# Antibody edits against the DNA/RNA-binding protein Alba

The target is Alba from Candidatus Bathyarchaeota archaeon: MGSQLDTIKVGKKEVWAYVTACITSFNSGCKELTIRARGDAISKAVDVVNSLERSFLKKIDIKDIKISSDELEDGDKKIWKSAIEIRIAIS

The starting antibody Fv, numbered sequentially along each chain, is: VH: QVQLQESGPGLVKPSETLSLTCTVSGGPIDRFYWSWIRQPPGKGLEWIGYILFGEIINYNPSLKSRVTISVDTAKNQFSLNLNSVTAADTAVYYCARIPWGPPDYIKRNAGKGVWGQGTPVTVSS VL: DIVMTQSPLSLPVTPGEPASMSCRSSQSPVLFKGFTFLDWYLQKPGQSPQLLIYLASNRASGVSDRFSGSGSGTNFTLKISRVEAEDVGVYYCMQSSVLPHTFGPGTKVDIK

The two are predicted to dock like this:
């Protein structure tokens, strides 16, 4: 497991925005990225990784996938949301 | 319609810091490369760097030790600081919004590129 | 750094006639499979650069169909089918596949 230098948090934007962020970070010299998402955004995070694997010239290696629960605040109470971290690297 | 306008001093003394601001009107600073490019007198274009999403920053290695690009989202501005200037830093400085990303994104957004008018900066005593 | 070269550096043209210029890169500016990150810009006298061609062969919105880009690998060509007076300026090719992004030295197009 390599050290994480950069993290992309997937939210409400379209898949292409997160793909762009990933490529831009790799072009800046990052060798590994962590793709993080919660709840409904988890499917989108997988779409981001698959889009990179399909189209990016450099090979994408999936190094690790972790699932967890994140504690969030919703007003004056706490809630839990499913979360994913996908660690990817370029060769 | 998005417009970019450079502002800053036109004359800077050697060894001082060149500070420029690009004011963006007609749209937010978000998902494009927000770039600085310069053109020395009678010469070609040189890419300085960009900022993406307010946090992903890349600089031309030739300038990396002296350059800082930043964004102020509240003012809808992004800025260039270039330290320790010399006469070689005399140029017209452009800010630009440049679409970049996967090919399908570029095809959808290529017409959304915008350049400022450019601001001449002279480094002289 | 990817070194971009252009030829000719000066291109005198006659209105109504075709014109052609070339750009060469020290390595292929491909980042996505099947897509070349090679752009052409025109800088008219006293103006900011404007995008003409992106991804080697696609015209930017609002650009006349008199302009066409072609090429692959490391060799690229911009053609103007019929030169008009407003085409005067310096034409730059630029690659955005590898940091730093780099421009060619320009081809200056002037009316004879």
């Amino acid at each position: 497991m390599g050290s994480q230098l950069d993290t992309i948090k997937v939210g409400k934007k379209e898949v292409w925005a997160y793909v762009t962020a990933c490529i831009t970070s790799f072009n800046s010299g990052c060798k590994e990225l962590t793709i993080r998402a919660r709840g409904d955004a988890i499917s989108k995070a997988v779409d981001v990784v698959n889009s990179l694997e399909r189209s990016f010239l450099k090979k994408i290696d999936i190094k690790d996938i972790k699932i967890s629960s994140d504690e969030l605040e919703d007003g004056d109470k706490k809630i839990w949301k499913s979360a994913i971290e996908i660690r990817i690297a370029i060769s | 319609q998005v417009q970019l306008q450079e502002s800053g001093p036109g004359l800077v003394k050697p060894s001082e810091t060149l500070s420029l601001t690009c004011t963006v009107s007609g749209g937010p600073i978000d998902r494009f490369y927000w770039s600085w490019i310069r053109q020395p007198p009678g010469k070609g274009l040189e890419w300085i760097g960009y900022i993406l999403f307010g946090e992903i920053i890349n600089y031309n290695p030739s300038l990396k030790s002296r350059v800082t690009i930043s964004v102020d989202t509240a003012k809808n501005q992004f800025s260039l600081n270039l330290n320790s200037v010399t006469a070689a830093d005399t140029a017209v400085y452009y800010c630009a919004r440049i679409p970049w990303g996967p090919p399908d994104y570029i095809k959808r957004n290529a017409g959304k590129g915008v350049w400022g008018q450019g601001t001449p900066v002279t480094v002289s005593s | 750094d990817i070194v971009m070269t252009q030829s000719p550096l000066s291109l005198p043209v006659t209105p109504g006639e075709p014109a052609s210029m070339s750009c060469r890169s020290s390595q292929s500016p491909v980042l996505f499979k099947g897509f070349t990150f090679l752009d052409w810009y025109l800088q008219k006298p006293g103006q900011s650069p404007q995008l003409l061609i992106y991804l080697a062969s696609n015209r930017a919105s609002g650009v006349s169909d008199r302009f066409s880009g072609s090429g692959s690998g490391t060799n690229f060509t911009l053609k103007i089918s019929r030169v008009e007076a407003e085409d005067v300026g310096v034409y730059y090719c630029m690659q955005s596949s590898v940091l730093p992004h780099t421009f060619g030295p320009g081809t200056k197009v002037d009316i004879k």

All structures and binding effects here are computed predictions, not measurements.

## Heavy CDR-H2 and light CDR-L1

What happens with heavy F53H and I56G? The design shows a large predicted loss against the parent sequence (the best so far), which stays unchanged. Heavy Phe53 lies against target Ala17 and Ala21, and heavy Ile56 against target Ala21 and Thr24. The edits remove nonpolar cover from this helix, and no reliable pose emerges.

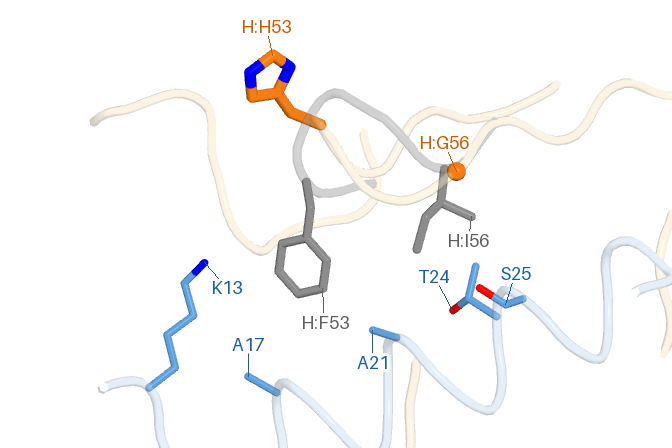
Heavy F53H and I56G are overlaid on the parent pose near target Ala17, Ala21 and Thr24, with old side chains gray, new ones orange and target residues blue. The close-ups each come from a single predicted structure, whose polar contacts are dashed; the text counts only contacts that most of the models share.

How do heavy N58F and light K33D fare? They are expected to reduce affinity sharply and are dropped. Heavy Asn58 touches target Ser28, while light Lys33 contacts target Ser55 and Leu57 and shares a backbone hydrogen bond with the serine. Added bulk or reversed charge could be responsible, but the new contacts are uncertain.

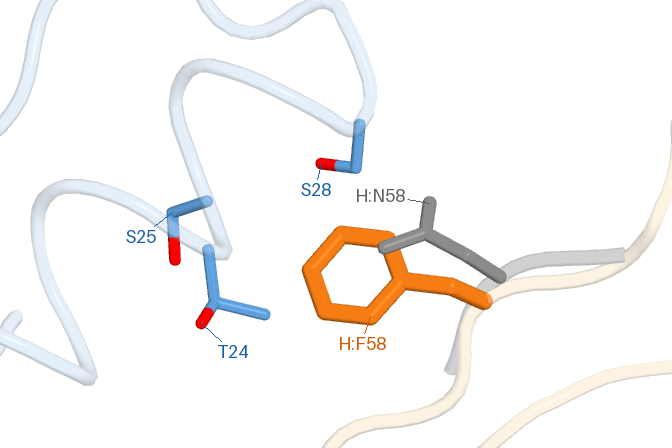
Heavy N58F is overlaid on the parent pose beside target Thr24, Ser25 and Ser28.

What about heavy W100S with light F32L? A large predicted loss rules them out. Heavy Trp100, in CDR-H3, covers target Thr20 and Ile23, and light Phe32 meets target Ile23 and Ser55. Removing both aromatic rings plausibly leaves the isoleucine poorly covered, and the binder cannot be placed reliably.

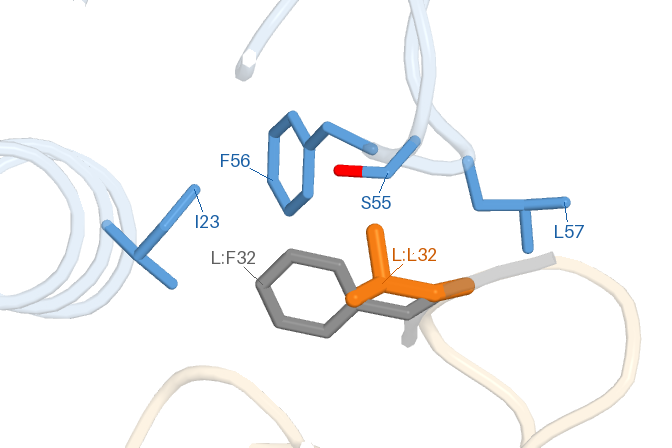
Light F32L is overlaid on the parent pose near target Ile23, Ser55 and Phe56.

What follows from heavy N58R and light K33F? Predicted affinity falls steeply, so neither is kept. Arginine may be too long beside target Ser28, and phenylalanine puts a rigid ring where flexible lysine meets target Ser55 and Leu57. With the pose unresolved, both explanations are tentative.

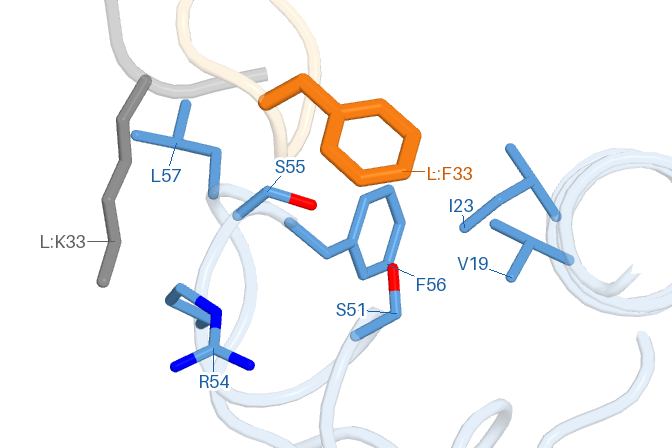
Light K33F is overlaid on the parent pose near target Ser55, Phe56 and Leu57.

## Around target Thr20, Thr24 and Leu57

How does the design respond to heavy L52R and G101T? It takes a large predicted loss and is set aside. Heavy Leu52 rests on target Thr20 and Thr24, and heavy Gly101 grazes the former. A charge in a nonpolar contact, or a branched side chain in place of glycine, may explain the lack of a dependable pose.

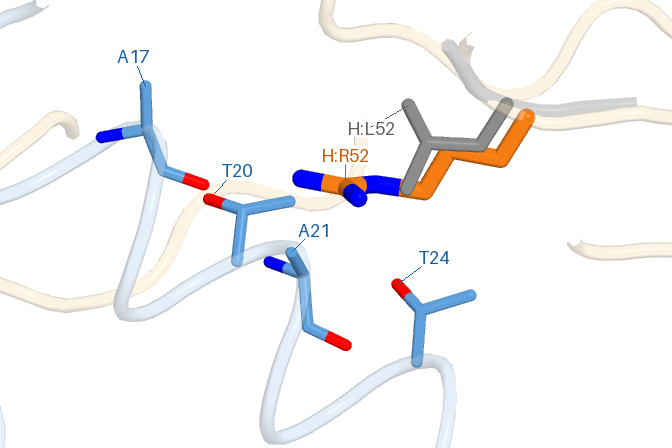
Heavy L52R is overlaid on the parent pose near target Thr20, Ala21 and Thr24.

What do heavy Y33F and light K33N do? The pair is expected to reduce affinity greatly and is discarded. Phenylalanine lacks the hydroxyl of heavy Tyr33, a CDR-H1 residue that hydrogen-bonds to target Thr24. Asparagine offers less reach than lysine along target Ser55 and Leu57. The pose is uncertain, and either edit could be responsible.

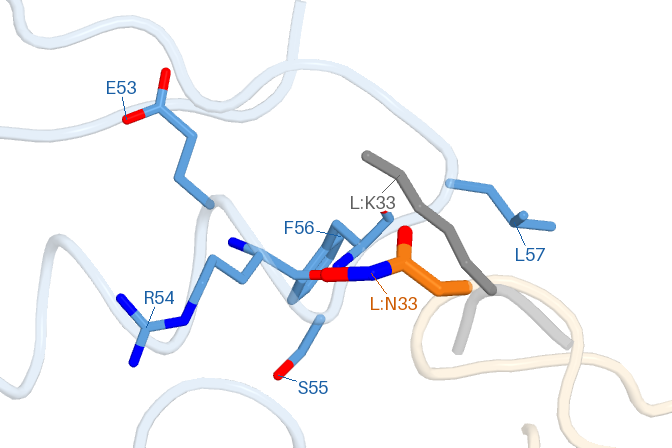
Light K33N is shown with target Arg54, Ser55, Phe56 and Leu57.

Where do heavy L52T and F53L lead? They bring a large predicted loss, leaving the parent sequence in place. Both shrink side chains lying over target Ala17, Thr20, Ala21 and Thr24, and no clear pose results. Position 52 may prefer leucine to polar residues, although neither replacement there is tested alone.

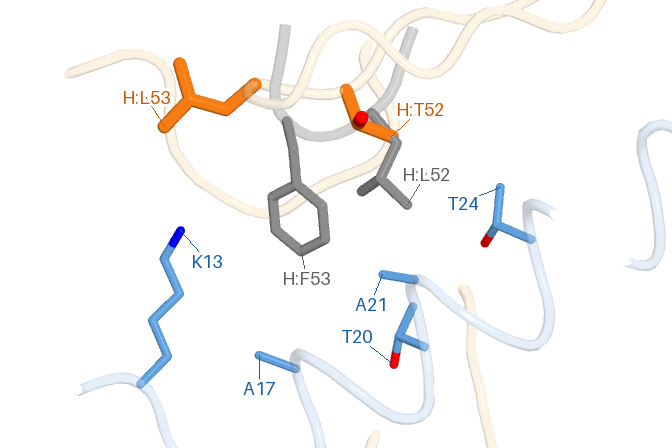
Heavy L52T and F53L are overlaid on the parent pose near target Ala17, Thr20, Ala21 and Thr24.

What is the effect of heavy G101S and light L31I? The result is a predicted loss, and neither is retained. Light Leu31 touches target Phe56 and forms a backbone hydrogen bond with target Leu57. Isoleucine's branch near the backbone might disturb that pairing, or serine might restrict CDR-H3 near target Thr20. The model gives no trustworthy placement.

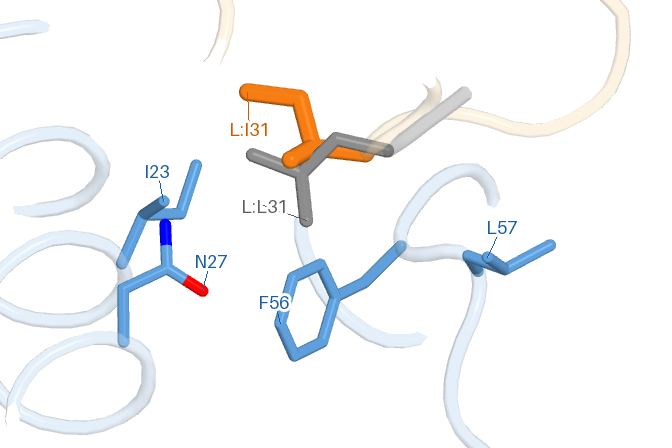
Light L31I is shown with target Ile23, Asn27, Phe56 and Leu57.

## The heavy chain around target Trp16

How do heavy Y33D and Y105P perform? They are expected to reduce affinity substantially and are not adopted. Aspartate replaces the ring against target Thr24 with a short, charged group. Proline removes the CDR-H3 ring against target Trp16 and constrains the backbone. Either could account for the unresolved pose.

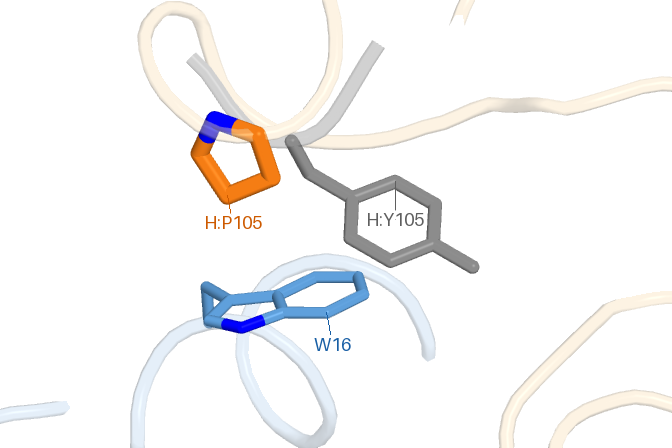
Heavy Y105P is shown beside target Trp16.

What comes of heavy R31H and Y105F? This design gives a predicted gain and becomes the parent sequence. Both original residues lie against target Trp16. Heavy Phe105 keeps that contact, whereas heavy His31, in CDR-H1, only brushes it. A less polar setting may suit the tryptophan, but the contacts do not clearly explain the gain.

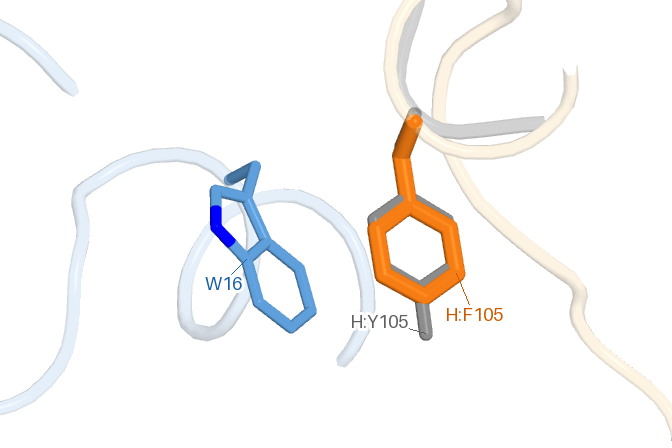
Heavy Y105F is shown next to target Trp16.

What happens with heavy F53G and R108K? Predicted affinity is essentially unchanged, so the parent sequence stands. Heavy Phe53 now touches target Lys13, Ala17 and Ala21, and heavy Arg108 skims target Trp16. Neither replacement holds a lasting contact. Light Leu31 picks up target Ile23, while heavy Asn58 leaves target Ser28. The ring at position 53 appears dispensable.

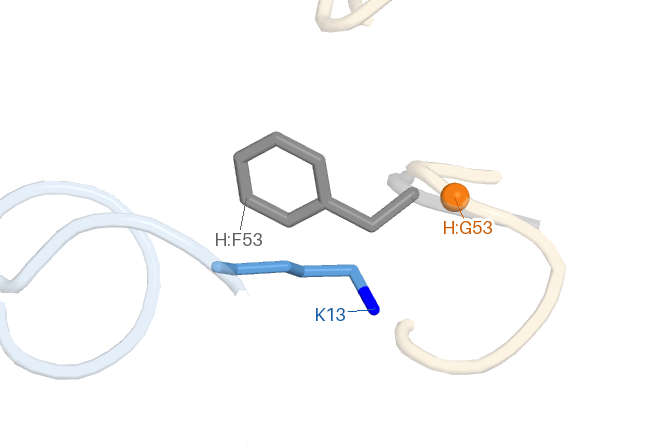
Heavy F53G is shown near target Lys13, with the earlier binder overlaid on the new pose.

And heavy F53G with W100F? They are expected to enhance affinity greatly, and both enter the parent sequence. Heavy Gly53 only grazes target Lys13, and heavy Phe100 keeps target Thr20 but gives up target Ile23. The pose shifts: heavy Tyr33 and Leu52 reach target Trp16, and heavy Ile56 reaches target Ala17. Heavy Tyr33 and Tyr50 leave target Thr24, ending the hydrogen bond there.

The smaller side chains may let the binder settle around the tryptophan. Since F53G with R108K is neutral, W100F probably matters, though it may depend on the glycine.

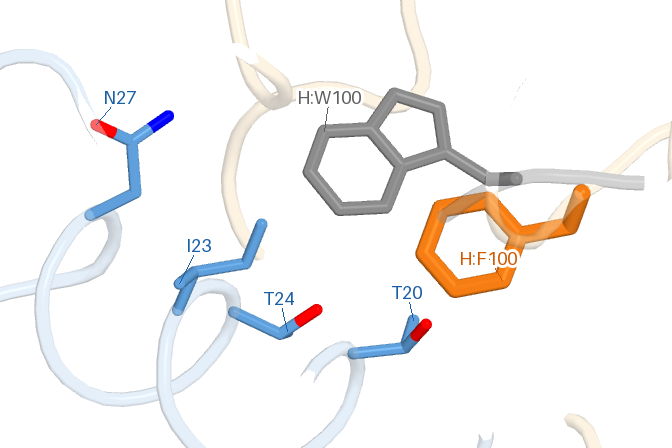
Heavy W100F is shown with target Thr20, Ile23, Thr24 and Asn27.

How do heavy Y33R and P102A compare? They produce a large predicted loss and are rejected. Heavy Tyr33 and Pro102 both press against target Trp16 in the parent sequence. Trading their rings for a charged chain and a methyl group probably weakens that cluster, and no firm pose remains.

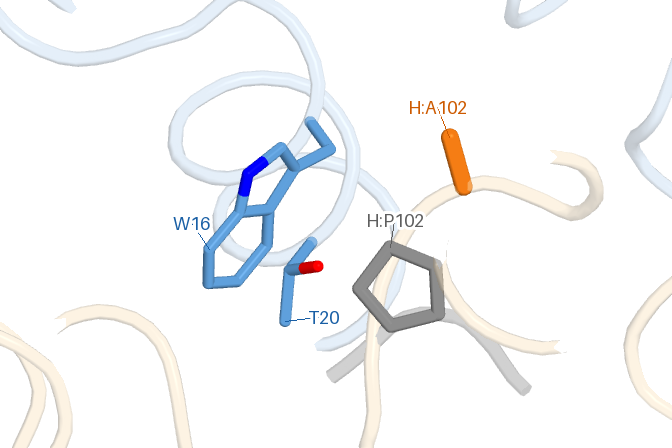
Heavy P102A is shown near target Trp16 and Thr20.

## The light-chain loops and neighboring heavy-chain contacts

What results from light F32L and K33N? A steep predicted loss means neither is carried forward. Light Phe32 now spans target Thr20, Ile23 and Ser55. Light Lys33 hydrogen-bonds to the backbone of target Glu53 and Ser55 and lies against target Phe56 and Leu57. The smaller replacements may not span these sites, though their placement is uncertain.

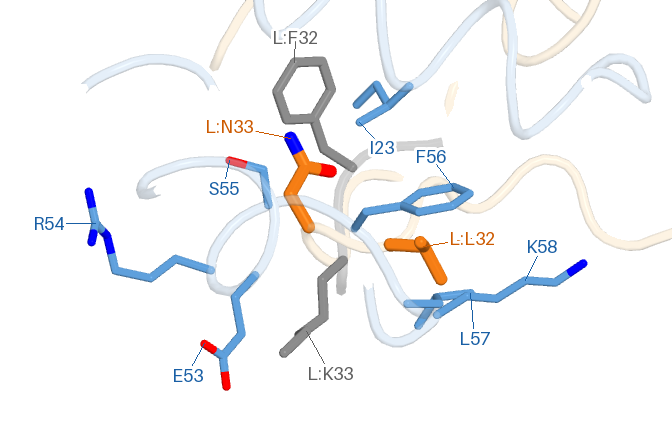
Light F32L and K33N are overlaid on the parent pose near target Ile23, Glu53, Ser55, Phe56 and Leu57.

What is the outcome of heavy F105L and light S97A? There is no appreciable predicted change, and the parent sequence is retained. Heavy Leu105 still contacts target Trp16, suggesting that nonpolar bulk suffices. Light Ala97, in CDR-L3, preserves the hydrogen bond to target Asn27, which uses the binder's backbone and needs no serine hydroxyl.

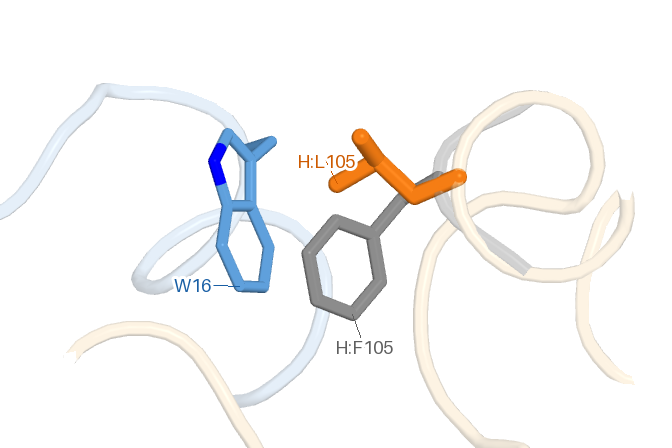
Heavy F105L is shown beside target Trp16.

What do heavy E55W and light K33T bring? They are expected to reduce affinity considerably and are left out. Heavy Glu55, in CDR-H2, touches only target Lys13, while tryptophan also reaches target Leu5, Ala17, Tyr18 and Ala21. Light Thr33 meets target Ile23 and Phe56 and bonds to the backbone of target Leu57, giving up the bonds to target Glu53 and Ser55.

The pose shifts, returning heavy Tyr33 to target Thr24. Heavy Tyr33 and Leu52 lose target Trp16, and heavy Ile56 loses target Ala17. The new contacts apparently cannot compensate.

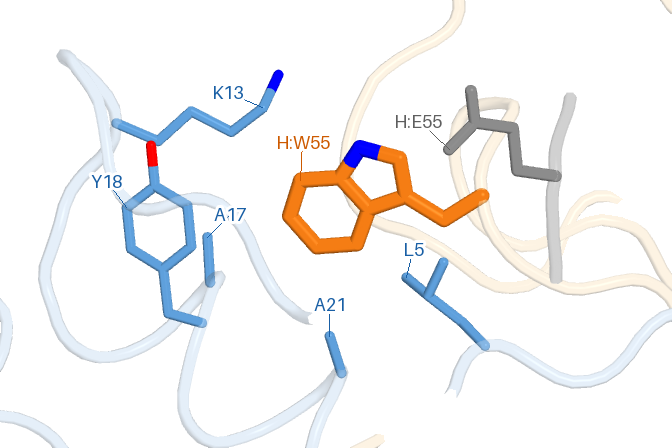
Heavy E55W is shown near target Leu5, Lys13, Ala17, Tyr18 and Ala21, with the earlier binder overlaid on the new pose.

How do light K33Y and S97H turn out? The design suffers a large predicted loss and is not kept. Tyrosine replaces the flexible, charged chain that runs along target Glu53 to Leu57, and histidine may crowd the backbone bond to target Asn27. Without a settled pose, the two effects cannot be separated.

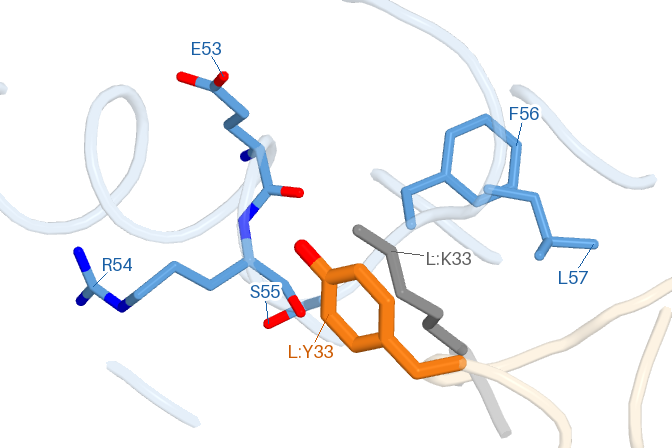
Light K33Y is overlaid on the parent pose near target Glu53, Ser55, Phe56 and Leu57.

## What this target wants

The best design carries heavy R31H, F53G, W100F and Y105F, with a confidently modelled interface and a large predicted gain over the start: VH: QVQLQESGPGLVKPSETLSLTCTVSGGPIDHFYWSWIRQPPGKGLEWIGYILGGEIINYNPSLKSRVTISVDTAKNQFSLNLNSVTAADTAVYYCARIPFGPPDFIKRNAGKGVWGQGTPVTVSS VL: DIVMTQSPLSLPVTPGEPASMSCRSSQSPVLFKGFTFLDWYLQKPGQSPQLLIYLASNRASGVSDRFSGSGSGTNFTLKISRVEAEDVGVYYCMQSSVLPHTFGPGTKVDIK

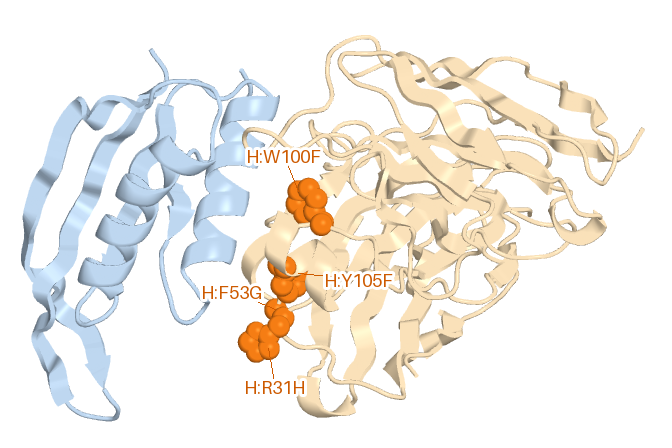
The final complex shows the target in pale blue, the binder in pale orange and the side chains that differ from the start as orange spheres.

The predictions favor enclosing target Trp16 with heavy Tyr33, Leu52, Pro102 and a nonpolar residue at heavy 105, either phenylalanine or leucine. Nearby, they favor heavy Ile56 against target Ala17 and Tyr18, and heavy Phe100 on target Thr20, paired with glycine at heavy 53.

In the light chain, they favor aromatic Phe32 over target Thr20, Ile23 and Ser55, and long, positive Lys33 along target Glu53 to Leu57. Every design replacing that lysine shows a predicted loss, although each carries a second edit. Backbone hydrogen bonds from light Val30, Ser97 and Leu99 hold target Asn27 and Ser28, and light 97 also accepts small alanine.

With the same caution about paired edits, the predictions argue against charge at heavy 33 or 52, bulk at heavy 55 or 58, replacing heavy Gly101, and losing the ring at heavy 100 or light 32.